User: The target is a DUF5648 domain-containing protein from Leucoagaricus sp. SymC.cos, possibly a single domain of it.

Target sequence: MSNGVWNDHFYATSSPEIGAAGPGGFVEELPAGYVFLTQVPGTTPLYRCFFPAPANDHFHTANKAEFDEAVSNGCQPVEPVSGTIGFLYSRRVCGAIPLYRVYNPITMDHFYTSNKAERDTAVSSGGYKSEGIVGYVLRA

Starting design, an 88-residue minibinder: QHHIPHFESIRDQIEYGRNLVESLRKKGASPEEVLKYMKELYEIYKDEMGEDAREQLKLIMEAAEKDPEKAFDFLMAFLVLLFIALNQ

Computed backbone of the complex, before any changes:
Amino acid sequence: MSNGVWNDHFYATSSPEIGAAGPGGFVEELPAGYVFLTQVPGTTPLYRCFFPAPANDHFHTANKAEFDEAVSNGCQPVEPVSGTIGFLYSRRVCGAIPLYRVYNPITMDHFYTSNKAERDTAVSSGGYKSEGIVGYVLRA
Amino acid sequence: QHHIPHFESIRDQIEYGRNLVESLRKKGASPEEVLKYMKELYEIYKDEMGEDAREQLKLIMEAAEKDPEKAFDFLMAFLVLLFIALNQ
Repeated sequence: MSNGVWNDHFYATSSPEIGAAGPGGFVEELPAGYVFLTQVPGTTPLYRCFFPAPANDHFHTANKAEFDEAVSNGCQPVEPVSGTIGFLYSRRVCGAIPLYRVYNPITMDHFYTSNKAERDTAVSSGGYKSEGIVGYVLRA
Repeated sequence: QHHIPHFESIRDQIEYGRNLVESLRKKGASPEEVLKYMKELYEIYKDEMGEDAREQLKLIMEAAEKDPEKAFDFLMAFLVLLFIALNQ
């Protein structure tokens, strides 16, 4: 487990870890599932940015207005494409499954999972509040 | 003959698809040839998948036709959805 040292470590306290966009149009693997690297019909951009210390928190959303607000509050978009790391479905299509987002306001961190039982446990006993479904990812 | 291998994991399916796309790129396939390949695969496998997957693959082929500069990107997305559809 890496510590949160400034220059080359991220403080990874939650699953999933959503990878950066690669070249080409192939699906980028996420711990919770896959997203497309090119926009196919029925998909919307998935945005990612990083809140630096004290939060040290990776933030993900498919909502552009929410992303812009996060950036205006100091969230740093991941590169190379101004935070866009891929494209995911906005509803259940082709067996795609929900990517849940939860937030702990005390630890100031987001946790992402496509496992509903894991999400429910985080909310019921982990100190997290549900922030709904980010979008739908391809099952791993 | 048709030939989409069965894989134990989606990661292996994605790697196989990546290698197919690279092979066509190395051969200098045109956007038209890439689209034709997608259409041939669709015709081979369309009766082995659900309506949901058929619709998505058709939409991808339409998108590739409208944007030839992204032909290989759409082929990659097409292959991944095809693999998922055939292994479900």

Where does the binder sit?

Reply: Its helices 1, 3 and 4 meet a largely nonpolar site on the target, including strand residues Y34, F36, Y89 and L138 and loop residues T38 to P41, V93, C94, R139 and A140. The structures and outcomes here all come from computation rather than measurement. Each design is built on and compared with the incumbent, the best design so far.

User: For binding to the target, is M76Q+A77K an upgrade or a downgrade?

Reply: A large predicted downgrade. The binder's small A77 rests against target F36, while its M76 has no lasting contact. After the substitutions, the binder cannot be placed reliably. A long, charged lysine probably fits poorly against that aromatic ring, though neither change is isolated.

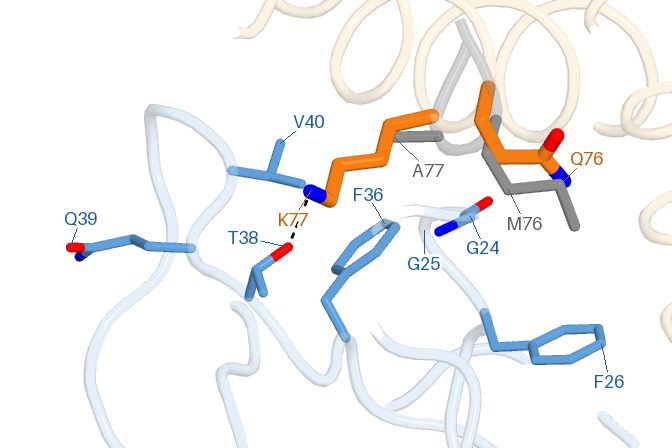
A77K and M76Q near target F26, F36 and T38, with old side chains gray, new ones orange and target residues blue. These views use one predicted model apiece and draw its polar contacts as dashes; a bond that most other predictions lack is treated as absent in the text.

User: Does I60Y+F74P+L81I disrupt the binder's association with the target?

Reply: Yes, severely, in the prediction. Binder Y60 adds contact with target P41 and a hydrogen bond to Y89, but the binder shifts and its Q56 loses that same hydrogen-bond partner. Position 74 lets go of target T38, and position 81 keeps target C94 while losing F36 and L138. Proline may also distort helix 4.

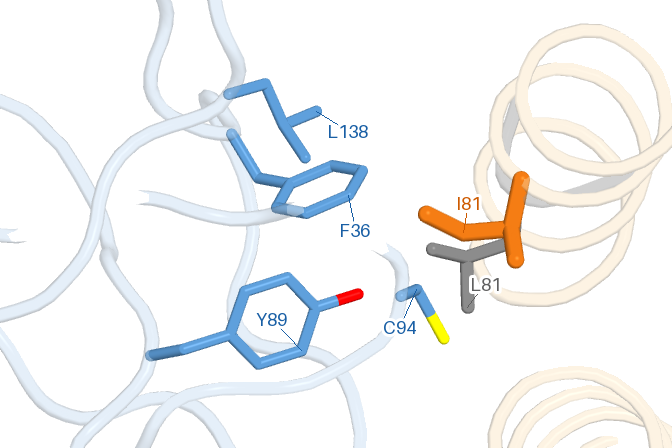
L81I near target F36, C94 and L138, with the old binder laid onto the new pose.

User: Weaker or stronger: the binder with D52W+Q56W+I60S?

Reply: Predicted to be far weaker. In the incumbent, D52 hydrogen-bonds to the target's C94 backbone, Q56 to target Y89, and I60 lies against target V40. No convincing complex emerges for the variant. Bulky tryptophans may crowd out those polar interactions, while serine offers little nonpolar surface.

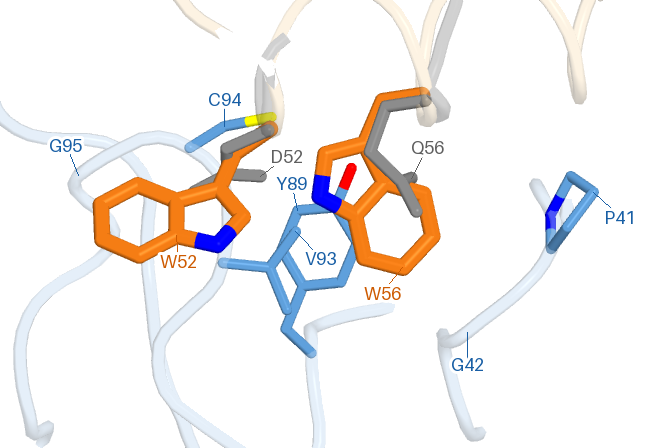
Q56W and D52W, laid onto the earlier pose, near target Y89, V93 and C94.

User: Can you tell me whether A77L damages the interface?

Reply: Yes, predicted binding suffers greatly. Alanine fits against target F36, whereas leucine leaves the binder without a dependable placement. Since leucine is also nonpolar and is the only change, the likely problem is size: there seems to be room for little more than a methyl group.

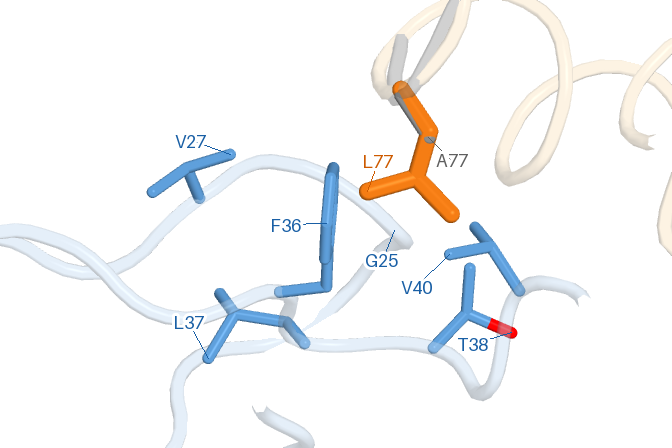
A77L, laid onto the earlier pose, near target F36, T38 and V40.

User: True or false: I10T makes this a weaker binder.

Reply: False, it is predicted to be stronger, and becomes the incumbent. This helix 1 position keeps its contact with target Y34, and trades packing against A140 for a hydrogen bond to the R139 backbone. Threonine is branched like isoleucine but carries a hydroxyl, which plausibly suits a spot between a ring and exposed backbone.

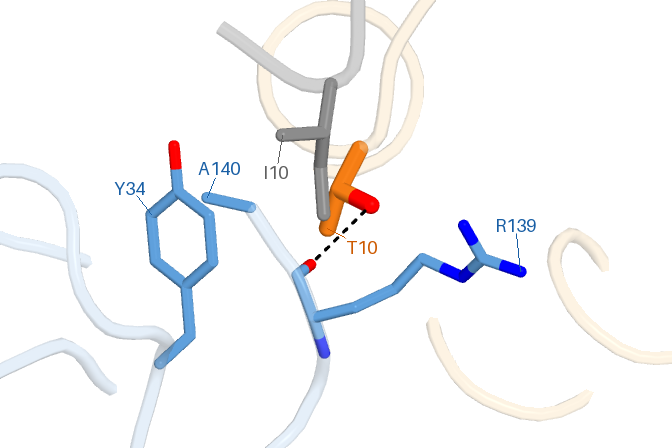
I10T beside target Y34, R139 and A140.

User: Relative to the incumbent, is I14T+M76W tighter or looser?

Reply: Much looser, as modelled. Binder position 14 exchanges packing against target Y34 for a hydrogen bond to it, and position 76 remains without a regular partner. The binder moves, losing the hydrogen bonds from its T10 and Q56 to the target backbone at R139 and P41. Nonpolar cover of Y34 may matter, although the tryptophan could share the blame.

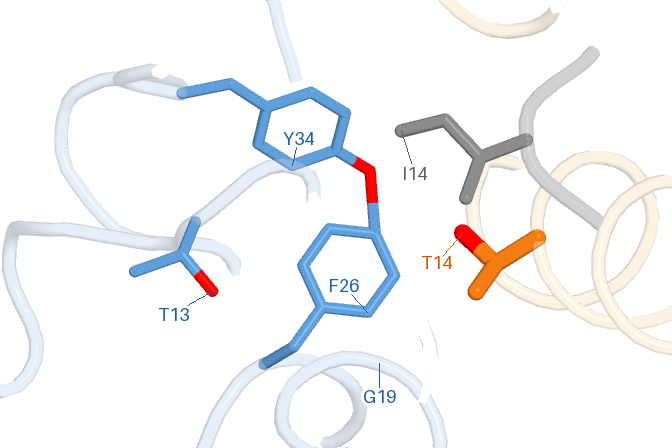
I14T near target F26 and Y34.

User: Is I60Q an upgrade or a downgrade?

Reply: A steep downgrade in computed binding. Binder I60 only grazes target V40 and P41. Glutamine settles against P41, but the binder shifts and its Q56 loses hydrogen bonds to target Y89 and the P41 backbone. Helix 4 gains some packing, apparently too little to offset the disturbance to helix 3.

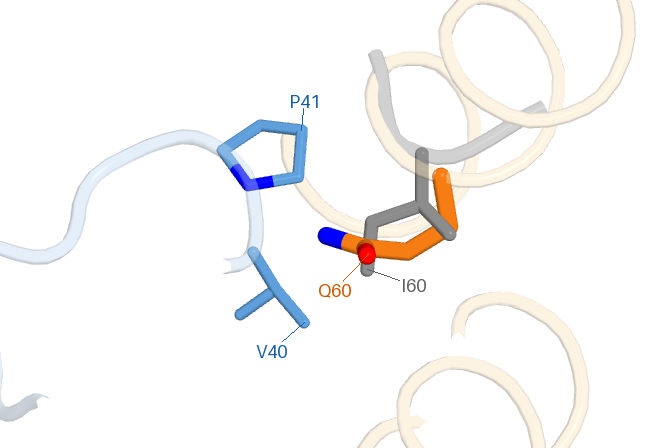
I60Q beside target V40 and P41, with the old binder laid onto the new pose.

User: Does I14E+Q56E+L81K disrupt the association?

Reply: Yes, the predicted disruption is severe. In the incumbent, I14 covers target Y34, Q56 hydrogen-bonds to target Y89 and P41, and L81 meets target F36 and L138. The variant has no trustworthy bound arrangement. Burying charge at the nonpolar positions 14 and 81 is a plausible cause, but the effects cannot be separated.

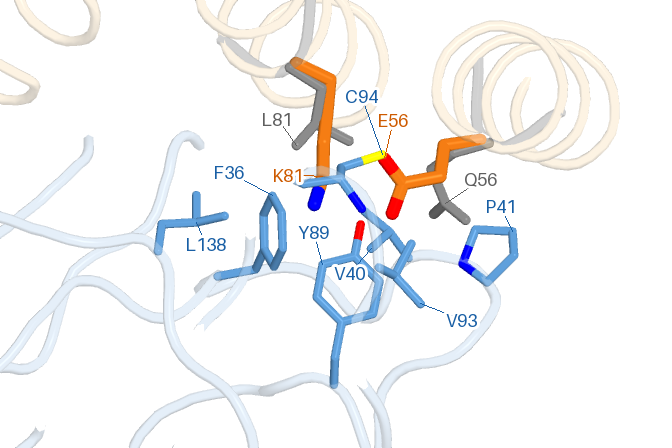
Q56E and L81K, laid onto the earlier pose, near target F36, Y89 and L138.

User: Weaker or stronger: the binder with R25I?

Reply: Neither; predicted binding is about the same, so the incumbent stays. Although the binder repositions, this helix 1 residue makes no consistent target contact as arginine or isoleucine.

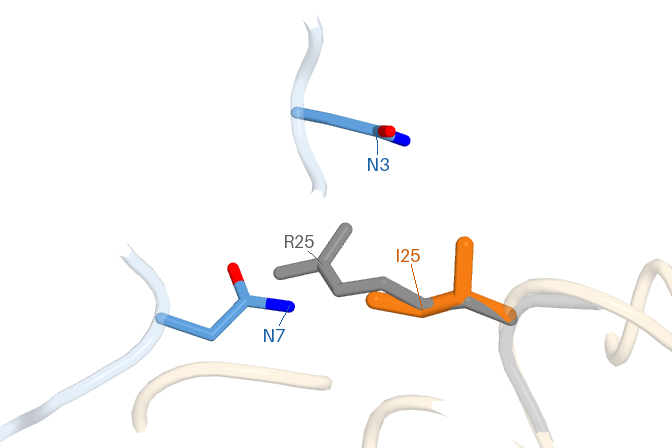
R25I near target N3 and N7, with the old binder laid onto the new pose.

User: Would D52V+Q56I damage the interface?

Reply: Yes, binding is expected to suffer. The new side chains still lie against the target's V93 and C94 loop, but cannot make the hydrogen bonds to target Y89 and the backbone at C94 and P41. The binder shifts and its I60 gains packing against target V40, yet nonpolar contact seems an inadequate replacement.

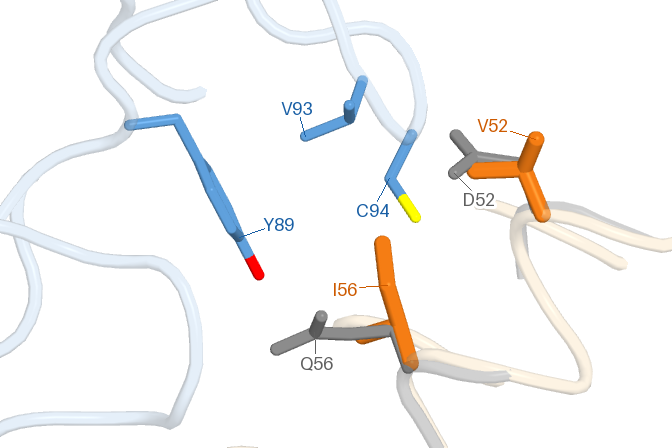
Q56I and D52V near target Y89, V93 and C94, with the old binder laid onto the new pose.

User: True or false: H2Y+R25I+Q56E weakens binding.

Reply: False, modelled binding strengthens, and all three substitutions enter the incumbent. Binder E56 keeps the hydrogen bond to target Y89, though the shifted binder loses some contact with V93 and P41. Binder positions 2 and 25 have no stable partner before or after. A carboxylate may accept tyrosine's hydrogen bond better than an amide, but no substitution can be credited alone.

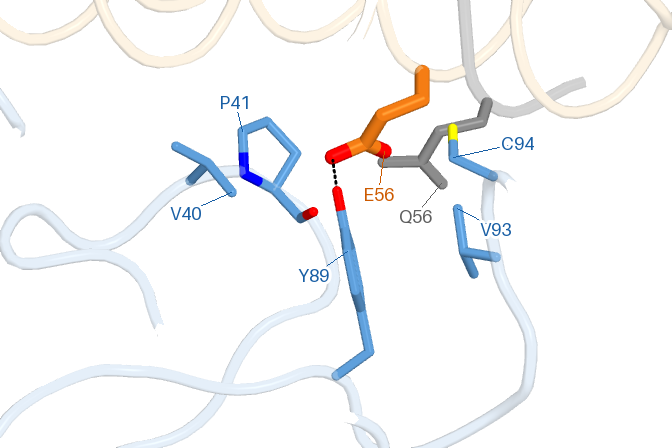
Q56E among target P41, Y89, V93 and C94.

User: Is E56K+I60V tighter or looser than the incumbent?

Reply: Far looser, by prediction. Lysine lies against target V93 and C94 but loses the Y89 hydrogen bond, which it cannot accept. The shorter valine no longer holds target V40 and P41, although binder A63 regains P41 as the pose changes. Either loss could contribute.

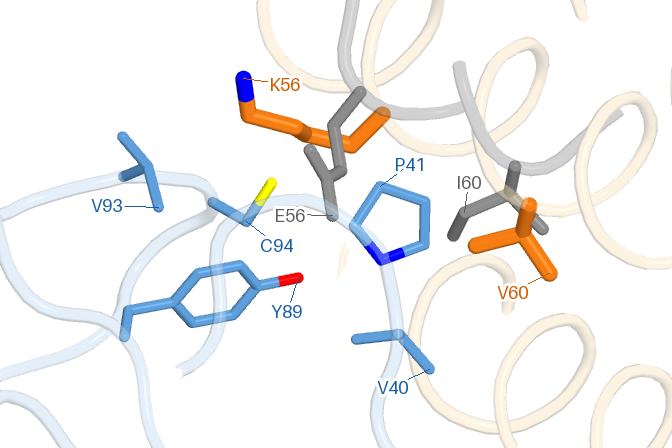
E56K and I60V near target V40, P41 and Y89.

User: Is I14L an upgrade or a downgrade?

Reply: Neither; it is a predicted sideways move and is not kept. The binder adjusts, but leucine covers target Y34 as isoleucine does, suggesting that nonpolar bulk matters more here than exact branching.

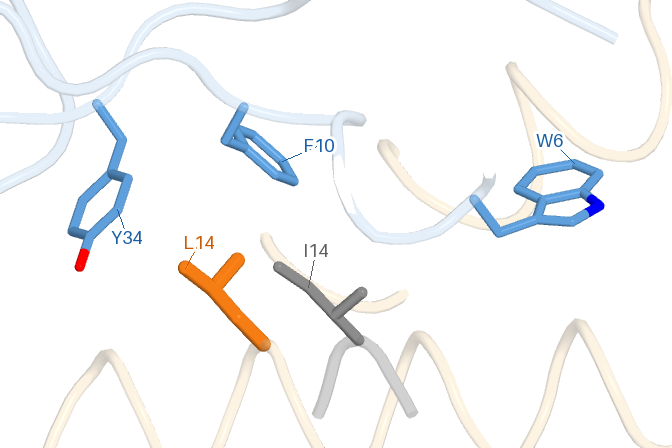
I14L near target W6, F10 and Y34.

User: Does R11A+F74L disrupt the association?

Reply: No, computed association is essentially unaffected, and the incumbent stands. Binder position 11 only brushes target Y34 either way. Its F74 skims target T38, Q39 and V40, and leucine still skims Q39 and V40. Such light contacts probably leave little to lose.

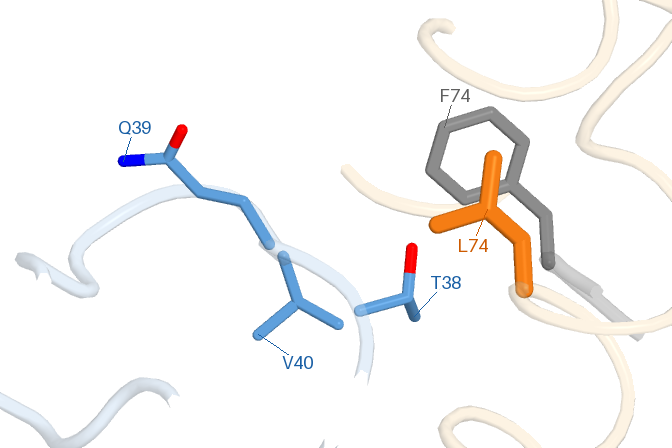
F74L beside target T38, Q39 and V40.

User: Weaker or stronger with R18E?

Reply: Neither, in the prediction, so it is not carried forward. The pose changes, but neither side chain engages the target steadily, which may explain why helix 1 tolerates this charge reversal.

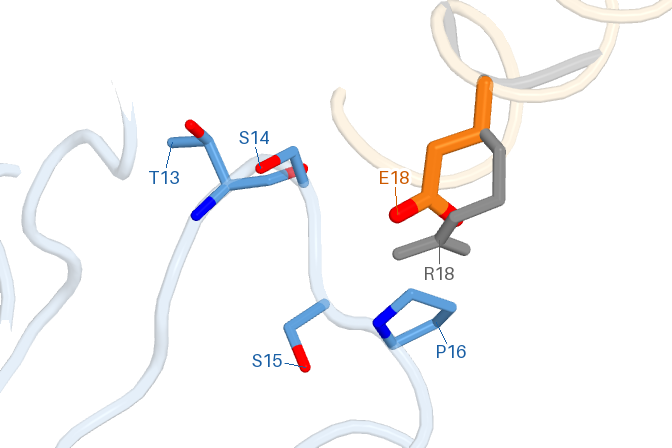
R18E near target T13 to P16, with the old binder laid onto the new pose.

User: Can you tell me whether M76V+A77R damages the interface?

Reply: Yes, predicted binding suffers badly. The incumbent's M76 has no firm contact, but its A77 sits against target F36, and the variant finds no reliable fit. Lysine, leucine and arginine at 77 all accompany this result, pointing to crowding, though only leucine is tested alone.

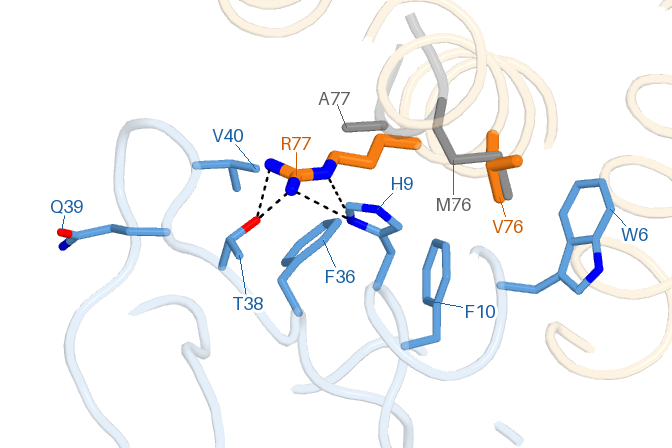
A77R and M76V near target F10, F36 and T38.

User: True or false: R11A+I60L+D73Y makes a weaker binder.

Reply: True, it is modelled as weaker. The binder shifts, yet the partners stay the same: position 11 grazes target Y34, 60 meets target V40 and P41, and 73 meets target T38. These contacts do not explain the decline.

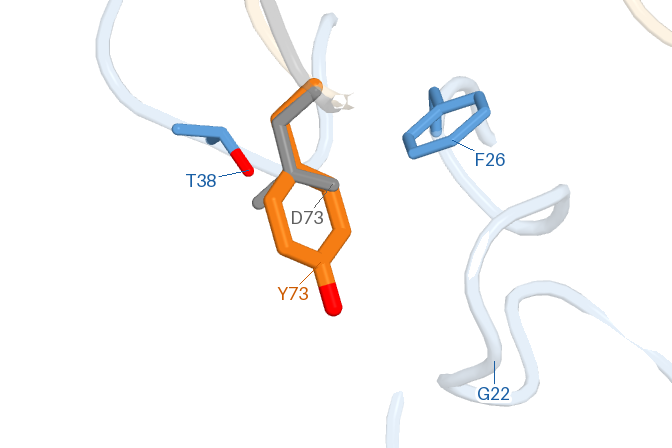
D73Y near target G22, F26 and T38, with the old binder laid onto the new pose.

User: Relative to the incumbent, is Q13M+D67E tighter or looser?

Reply: Tighter, as predicted, and both substitutions are kept. Neither binder position 13, in helix 1, nor 67, in a loop, has a persistent target contact before or after. An effect on the binder's own fold is conceivable, but the contacts offer no explanation.

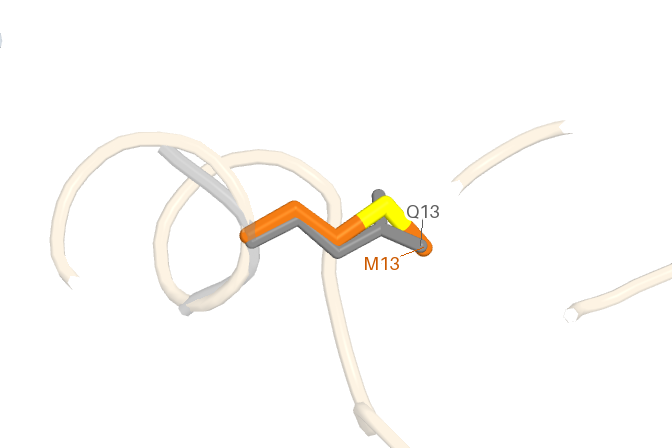
Q13M, with the old binder laid onto the new pose and no target residue close enough to draw.

User: Is S23E+N87Q an upgrade or a downgrade?

Reply: Neither; expected binding hardly changes, and the incumbent remains. Old and new side chains alike lack regular target contact. The binder shifts, bringing its I14, R18 and D73 to target F10, W6 and H9 respectively, without evident benefit.

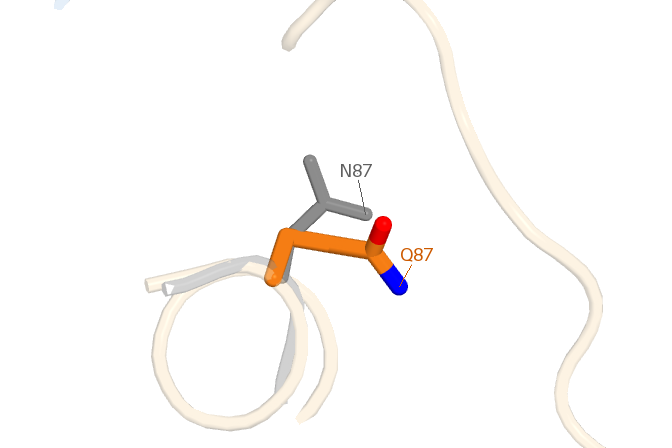
N87Q, with the old binder laid onto the new pose and no target residue close enough to draw.

User: Which design is best overall?

Reply: The one carrying H2Y+I10T+Q13M+R25I+Q56E+D67E. It is predicted to bind far better than the starting design, and its interface is modelled with confidence.

Final sequence: QYHIPHFESTRDMIEYGRNLVESLIKKGASPEEVLKYMKELYEIYKDEMGEDAREELKLIMEAAEKEPEKAFDFLMAFLVLLFIALNQ

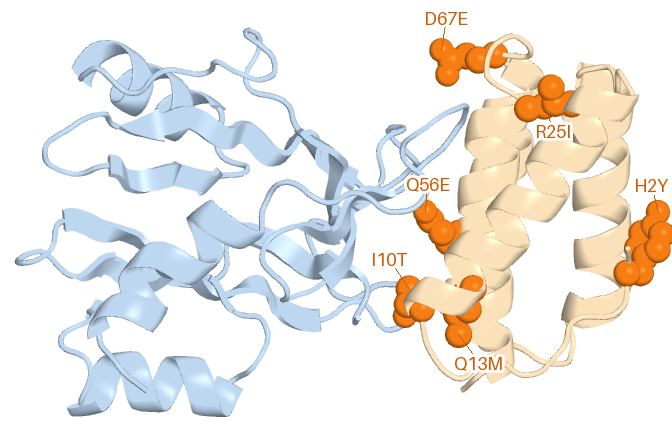
The whole final complex, target pale blue and binder pale orange, with side chains that differ from the start as orange spheres.

User: What does this target want from a binder?

Reply: The predictions favor close nonpolar packing with well-placed hydrogen bonds. On helix 1, that means threonine at 10, reaching the target's R139 backbone, and isoleucine or leucine at 14, covering target Y34. On helix 3, they favor a hydrogen-bond acceptor at 56 for target Y89, glutamate in the best design, along with D52 for the target's C94 backbone and I60 against target V40. On helix 4, they favor tiny A77 against target F36, with L81 beside it. The evidence for positions 52, 56 and 81 comes only from combined substitutions.

In the final model, binder L59 and I84 also meet target P41 and L138, binder M76 and V80 cover target F26, and binder I25 reaches target P23. Binder R11 forms a salt bridge with target E28, although an earlier design tolerates alanine there.

The predictions argue most clearly against enlarging position 77 or putting glutamine at 60. They also disfavor designs that lose the hydrogen bond to target Y89, put polar or charged side chains at 14 or 81, or place proline in helix 4, though those changes never appear alone.